# Recognition of a bacterial cupin by a minibinder

The target is a bacterial cupin type-2 domain-containing protein: MTTEMPRVVHVDDAPPNRKRGGDLRAMLTPTAVGATSGFMGVAIVEPGERIGEHYHPYSEEFVYVISGELEVDLDGKTQPLRPEQGLMIPIGMRHRFRNTGPGQARMVFHLGPLAPRPELGHVDTEEQSTAESGPPEPAGAAS

The starting design is a 69-residue minibinder: GPETDAERRHRILIRNHRRKIAELRDMLANPASGLTDADRVAIRARIANLESMLEYFLEEGPNAKDPGQ

Modelled complex:
Amino acid sequence: MTTEMPRVVHVDDAPPNRKRGGDLRAMLTPTAVGATSGFMGVAIVEPGERIGEHYHPYSEEFVYVISGELEVDLDGKTQPLRPEQGLMIPIGMRHRFRNTGPGQARMVFHLGPLAPRPELGHVDTEEQSTAESGPPEPAGAAS
Amino acid sequence: GPETDAERRHRILIRNHRRKIAELRDMLANPASGLTDADRVAIRARIANLESMLEYFLEEGPNAKDPGQ
């Protein structure tokens, strides 16, 4: 018996993550499957929801829209994303996904390379971006 | 006692990171690899990143977190 066969993971087996908005199901990760180069999953976004603005200091992000209609804000500039479209978000680029359509949206996301520690993998900027017309936000004030 | 699923996944995670680090170090050590100076800088940065992740996973054990957790 080989103990080294790659595992198949179903989206329902991934834990929900709603910390950033939407339902992010990271499926193919270091802890789940021993990944060394990146991680992958499916984002599920209900009508009117958003995945809040953030950027990745170490990783490119690749997305592919499975279904539904999304708007992506890229460094403050909005463009549509529709089913069967893909997008690569460069390292350091702020991005937000908003479901402005009538139904559920689903997209694959993949980030690589991995950050050197999990907590360094993203920087949340939603509060900073909404406050950019006012004074600069002090360090450590954003959630 | 028998190894839990979490312990098994952690063992595989550690092995995969160690294996990748060794592979990259072997590339740096092999003169036949044909690496440019830029390739070497990139590979050393990759190794440093993997070593940091490996240290984190060894410290945390089976309770280690994934990105975004």

The site consists mainly of loops and short helical turns, notably the target stretches Thr29 to Phe39 and Leu114 to Pro118. Helix 1 of the binder lies against the first stretch, helix 2 mostly against the second, and the C-terminal loop reaches target Thr29, Thr31 and Phe39.

All structures and outcomes here are computed rather than measured, and come from assessing the interfaces of predicted complexes. Each mutant is compared with the template, the best design up to that point.

## L13V and N49L

Binder Leu13, in helix 1, rests against target Pro30, Thr31 and Gly34. Asn49, in helix 2, touches target Pro116 and hydrogen-bonds to the backbone of Leu114. With L13V and N49L, predicted binding is essentially unchanged, and the template is kept.

Val13 retains Pro30 and Gly34, while Leu49 keeps Pro116 but gives up the hydrogen bond. Unless the two changes offset each other, neither lost contact matters much.

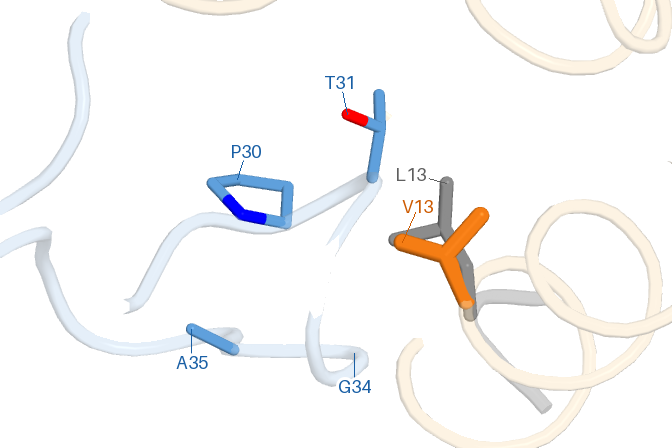
L13V near target Pro30, Thr31 and Gly34, with the old side chain in gray, the new one in orange and target residues in blue. Dashes in these pictures mark polar contacts in a single prediction; the text follows the consensus of the predictions, so the two can differ.

## L13G and D66Q

L13G removes the side chain that covers target Pro30 and Gly34. D66Q replaces a binder loop aspartate that hydrogen-bonds to target Thr29 and to both the side chain and backbone of Thr31. Computed binding goes down sharply, and the pair is discarded.

No reliable binding mode emerges. Glycine could cost both packing and helix stability, and glutamine may fit the threonines poorly, but this mutant cannot separate those effects.

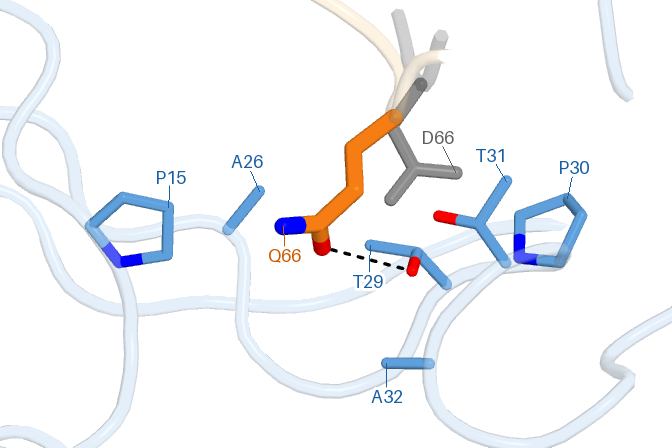
D66Q beside target Thr29, Pro30 and Thr31.

## H17L

Binder His17, in helix 1, lies against target Thr36. The calculation favors H17L, and this mutant becomes the template.

Leu17 touches the same threonine, so the gain involves no new partner. A plausible reason is that leucine suits the threonine methyl group better than a polar imidazole does; it is also a better helix former.

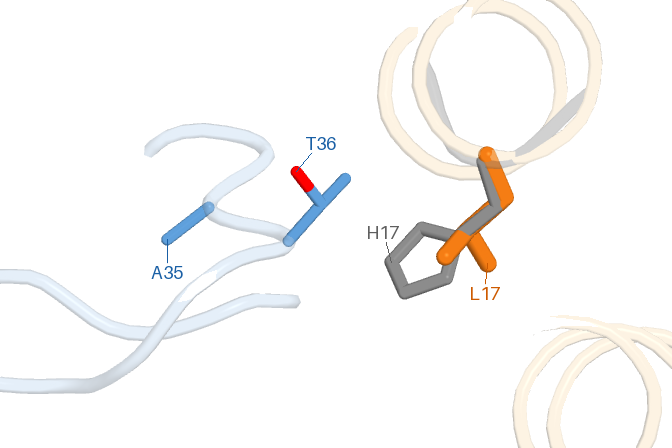
H17L next to target Ala35 and Thr36.

## Q69W

The binder's last residue, Gln69, only grazes target Asn17, Lys19 and His122. Q69W leaves predicted binding about where it was and is not adopted.

Trp69 meets target Phe39 and makes backbone hydrogen bonds with Arg20 and His122. The tail rearranges: binder Pro67 trades target Phe39 and Leu114 for Pro118, and binder Gly68 loses its bond to target Asn17. Gains and losses appear to cancel.

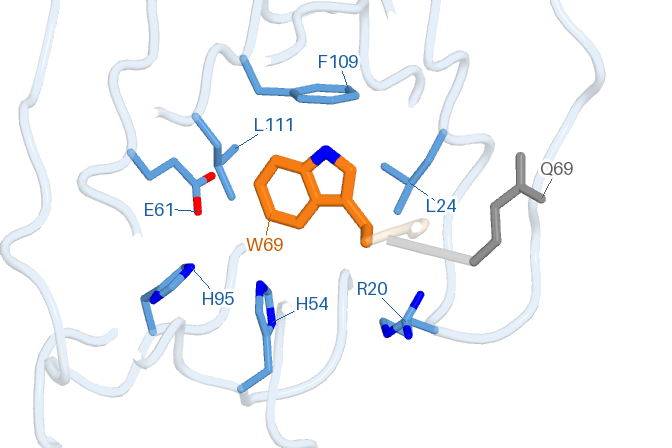
Q69W, with the old binder laid onto the new pose, among target residues including Arg20, His54 and Phe109.

## V41A

Binder Val41, in helix 2, has no consistent contact with the target. The predicted effect of V41A is neutral, and valine stays. Alanine is likewise out of reach of the target, which probably explains the indifference.

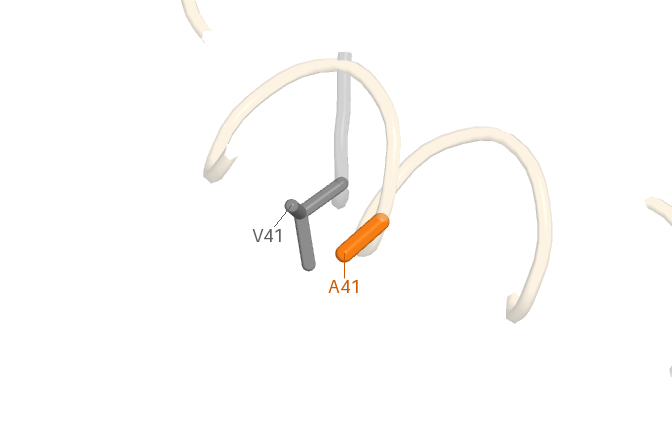
V41A, with no target residue near enough to be drawn.

## L17Q and K65Y

L17Q alters the binder's contact with target Thr36, and K65Y replaces a loop lysine that brushes target Thr31 and Pro118. The pair is strongly disfavored by the calculation and is dropped.

The binder cannot be placed with confidence. A polar glutamine may undo the nonpolar contact at position 17, but the tyrosine could also disturb the loop beside Asp66.

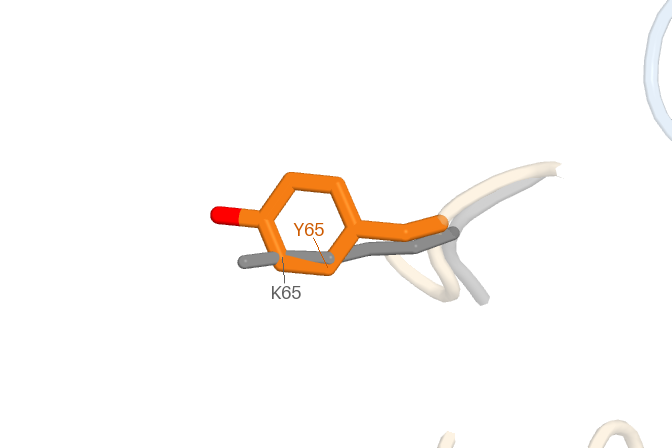
K65Y, with no target residue within drawing range.

## R9Q and Q69N

Binder Arg9, in helix 1, touches target Ala32 and hydrogen-bonds to the Thr31 backbone, although it sits near the like charge of target Arg7. R9Q comes with Q69N at the loosely engaged terminus. Predicted binding is reduced, so the template stands.

Gln9 lies against Arg7 and Ala32 without the hydrogen bond, and Asn69 remains peripheral. Relief of charge repulsion is apparently not enough, and the lost bond may contribute to the decline.

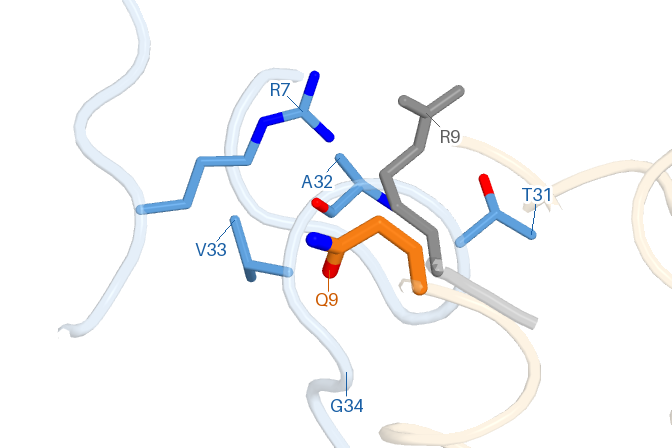
R9Q near target Arg7, Thr31 and Ala32.

## R19P and L50Y

Binder Arg19, in helix 1, has only marginal contact with target Met1, as Leu50, in helix 2, has with target Thr36. The predicted effect of R19P with L50Y is negative, and neither is retained.

Tyr50 now presses against Thr36, Pro19 has no lasting contact, and binder Pro67 leaves target Leu114. Proline lacks the amide hydrogen a helix uses, so strain in helix 1 is a reasonable suspect, though the tyrosine's bulk may also count.

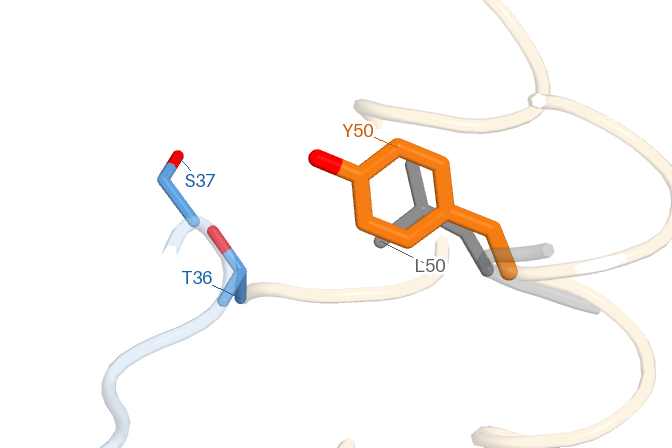
L50Y beside target Thr36 and Ser37.

## K20T and D66F

K20T changes a helix 1 lysine at the fringe of target Thr36, while D66F replaces the aspartate bonded to target Thr29 and Thr31. Computed binding falls steeply, and the mutant is set aside.

Its placement on the target is uncertain. A phenyl ring cannot reproduce the carboxylate's hydrogen bonds, a likely cause, although threonine may also weaken helix 1.

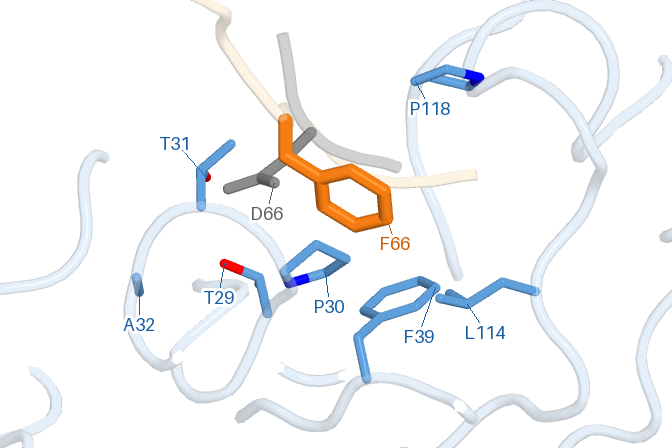
D66F with target Thr29, Thr31, Phe39 and their neighbors.

## A64Q and D66Q

Both mutations fall in the binder's C-terminal loop, where Ala64 skims target Thr31 and Asp66 holds Thr29 and Thr31. Predicted binding is greatly reduced, and the template is unaltered.

Again there is no dependable model of the complex. D66Q has now fared badly with two different partners, suggesting that a longer, neutral amide cannot stand in for aspartate.

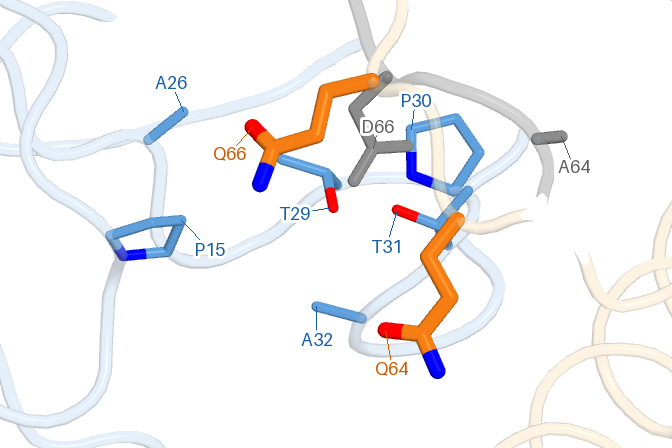
D66Q and A64Q near target Thr29, Pro30 and Thr31.

## R15N and A64E

In the template, binder Arg15 of helix 1 makes only glancing contact with target Glu4, as Ala64 does with target Thr31. The calculation disfavors R15N with A64E, and both are left behind.

Asn15 has no regular partner. Glu64 settles against Thr31, but binder Gly68 loses its backbone bond to target Asn17. Either a shifted tail or weaker attraction to Glu4 could account for the result.

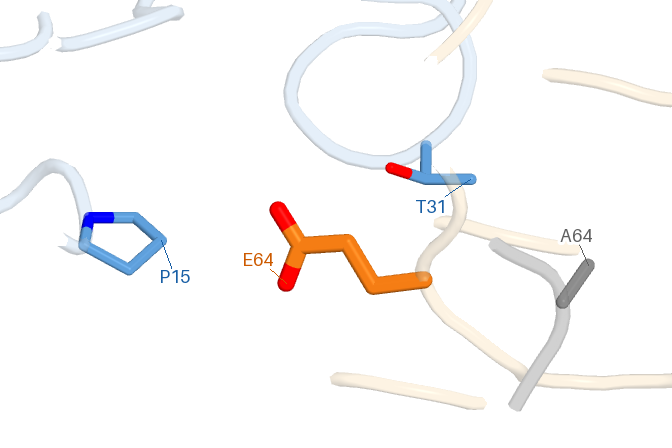
A64E near target Pro15 and Thr31, with the old binder superposed on the new pose.

## R11M and L13K

These mutations lie in helix 1, where Arg11 scarcely reaches target Glu4 and Leu13 covers target Pro30 and Gly34. The predicted effect is strongly negative, and the pair is rejected.

The model offers no trustworthy contacts. Lysine would put a charge against a proline ring and a glycine, with nothing obvious to compensate it, though a contribution from R11M cannot be excluded.

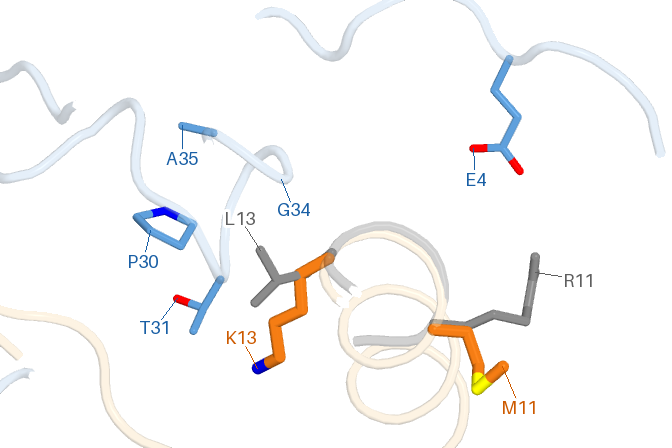
L13K and R11M with target Glu4, Pro30 and Gly34.

## S52V and E59D

In helix 2, binder Ser52 touches target Pro116 and hydrogen-bonds to its backbone, while Glu59 lightly contacts target Arg117. With S52V and E59D, computed binding goes down, and the template remains.

Val52 leans on Pro116 and Arg117 but has no hydroxyl to offer, and Asp59 makes no stable contact. Binder Met53 also loses its backbone bond to Pro116. The added packing seems not to repay these polar losses.

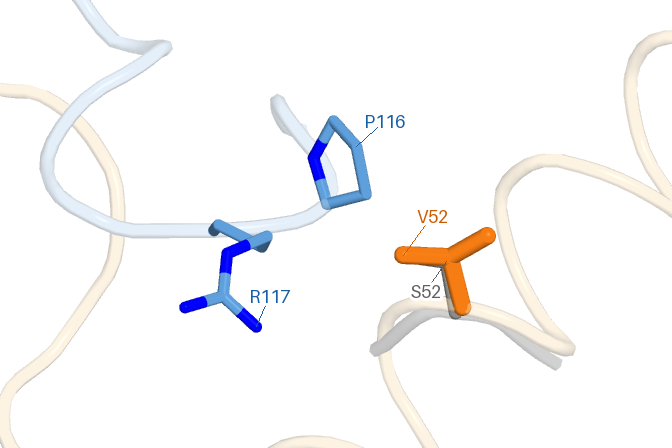
S52V against target Pro116 and Arg117.

## G34D and P67Y

Binder Gly34 lies in a loop without steady target contact, whereas Pro67, in the tail, touches target Pro30, Phe39 and Leu114. With G34D and P67Y, predicted binding is greatly improved, and both enter the template.

Tyr67 keeps the proline's partners, extends to target Ala115, Arg117 and Pro118, and hydrogen-bonds to the Ala115 backbone. An aromatic ring with a polar tip appears well matched to this largely nonpolar patch. Asp34 remains off the interface, so tyrosine is the likelier source of the gain, although neither mutation is tested alone.

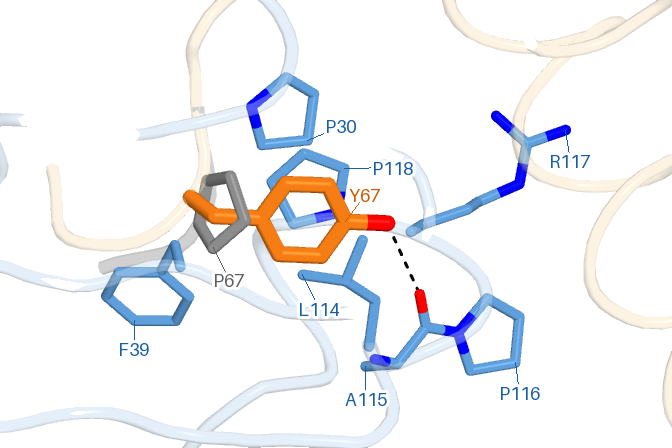
P67Y among target Pro30, Phe39 and Leu114 through Pro118.

## L13M

Binder Leu13 still rests on target Pro30 and Gly34. L13M sends computed binding far down, and leucine is retained.

Met13 keeps Pro30 but loses Gly34. Since valine preserved both contacts and was tolerated in an earlier double mutant, the position seems to need a compact, branched shape as well as hydrophobicity.

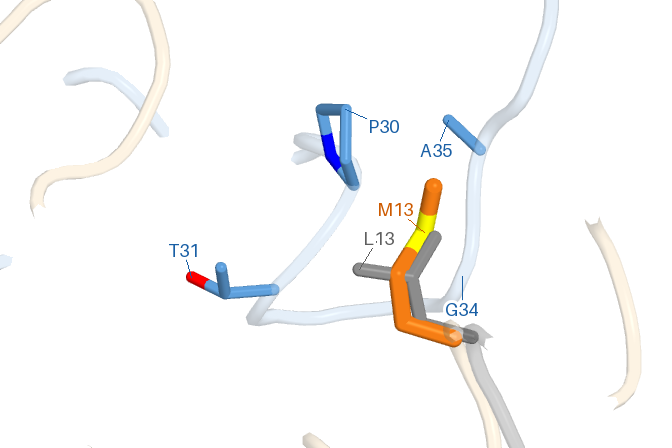
L13M beside target Pro30 and Gly34.

## K65D

Binder Lys65 now lies close to another positive charge, target Lys19. K65D makes no appreciable difference to predicted binding and is not carried forward.

Asp65 removes the repulsion but only brushes target Pro118 and forms no salt bridge. Solvent may already screen the two lysines from each other.

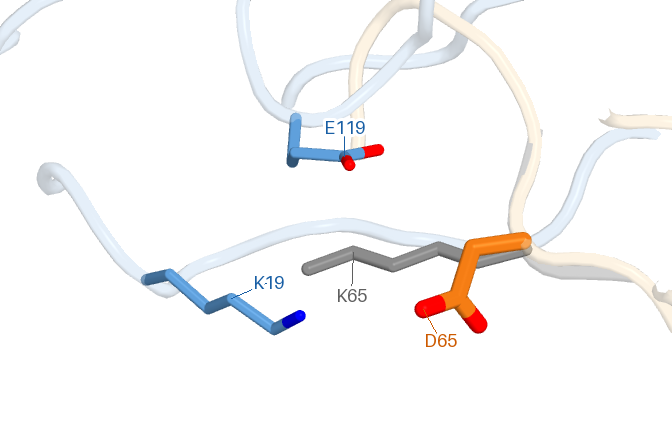
K65D near target Lys19 and Glu119.

## N49V

Binder Asn49 bonds to the backbone of target Leu114 and touches Pro116. Computed binding holds roughly level with N49V, and asparagine stays.

Val49 keeps only the Pro116 contact, as leucine did earlier. The hydrogen bond seems dispensable, perhaps because it merely replaces one to water.

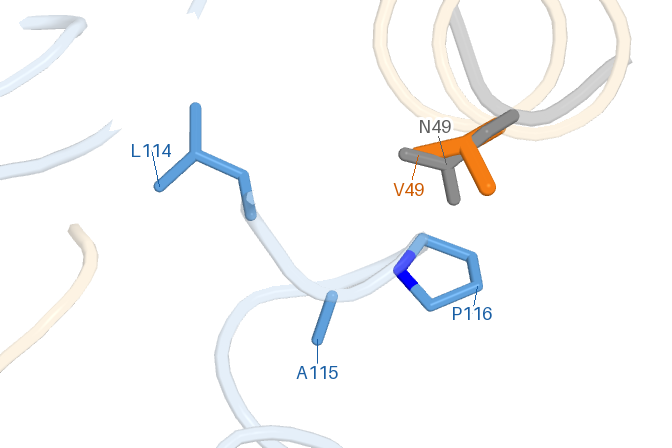
N49V alongside target Leu114, Ala115 and Pro116.

## Y56M and D66L

Binder Tyr56, in helix 2, lies against target Arg117 and Pro118, and Asp66 bonds to target Thr29 and Thr31. The calculation heavily disfavors Y56M with D66L, and the template is kept.

No convincing arrangement of the complex is found. Leucine resembles aspartate in shape but cannot make its side-chain hydrogen bonds, and losing the aromatic ring may add to the cost.

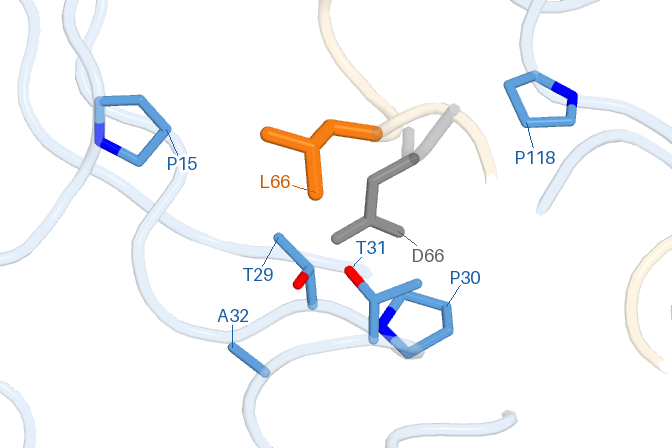
D66L near target Thr29, Thr31 and Pro118.

## What the target wants

The best design carries H17L, G34D and P67Y, and its predicted binding is far better than that of the start: GPETDAERRHRILIRNLRRKIAELRDMLANPASDLTDADRVAIRARIANLESMLEYFLEEGPNAKDYGQ

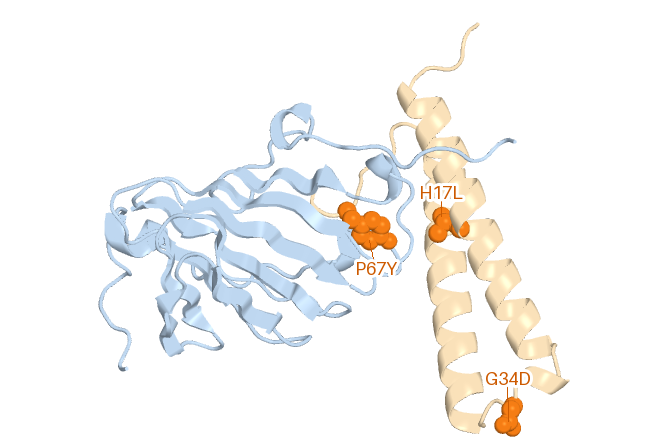
The final complex, with the target in pale blue, the binder in pale orange and the side chains introduced by H17L, G34D and P67Y as orange spheres.

The predictions favor branched, nonpolar side chains on helix 1: Leu13 over target Pro30 and Gly34, and Leu17 against target Thr36. In the tail they favor Tyr67, spanning target Pro30, Phe39 and Leu114 and bonding to the Ala115 backbone, next to Asp66, which engages target Thr29 and Thr31. Every mutant lacking that aspartate fares far worse, though each also carries a second mutation.

On helix 2, the favored design keeps the small hydrogen-bonding Ser52 at target Pro116, with Met53 and Tyr56 packing nearby. Binder positions 41, 49, 65 and 69 each accept at least one substitution with little predicted effect. The calculations argue against methionine at position 13 and, less directly, against glycine or lysine there, glutamine at 17, proline within helix 1, and giving up the hydrogen bonds of Ser52 or Asp66.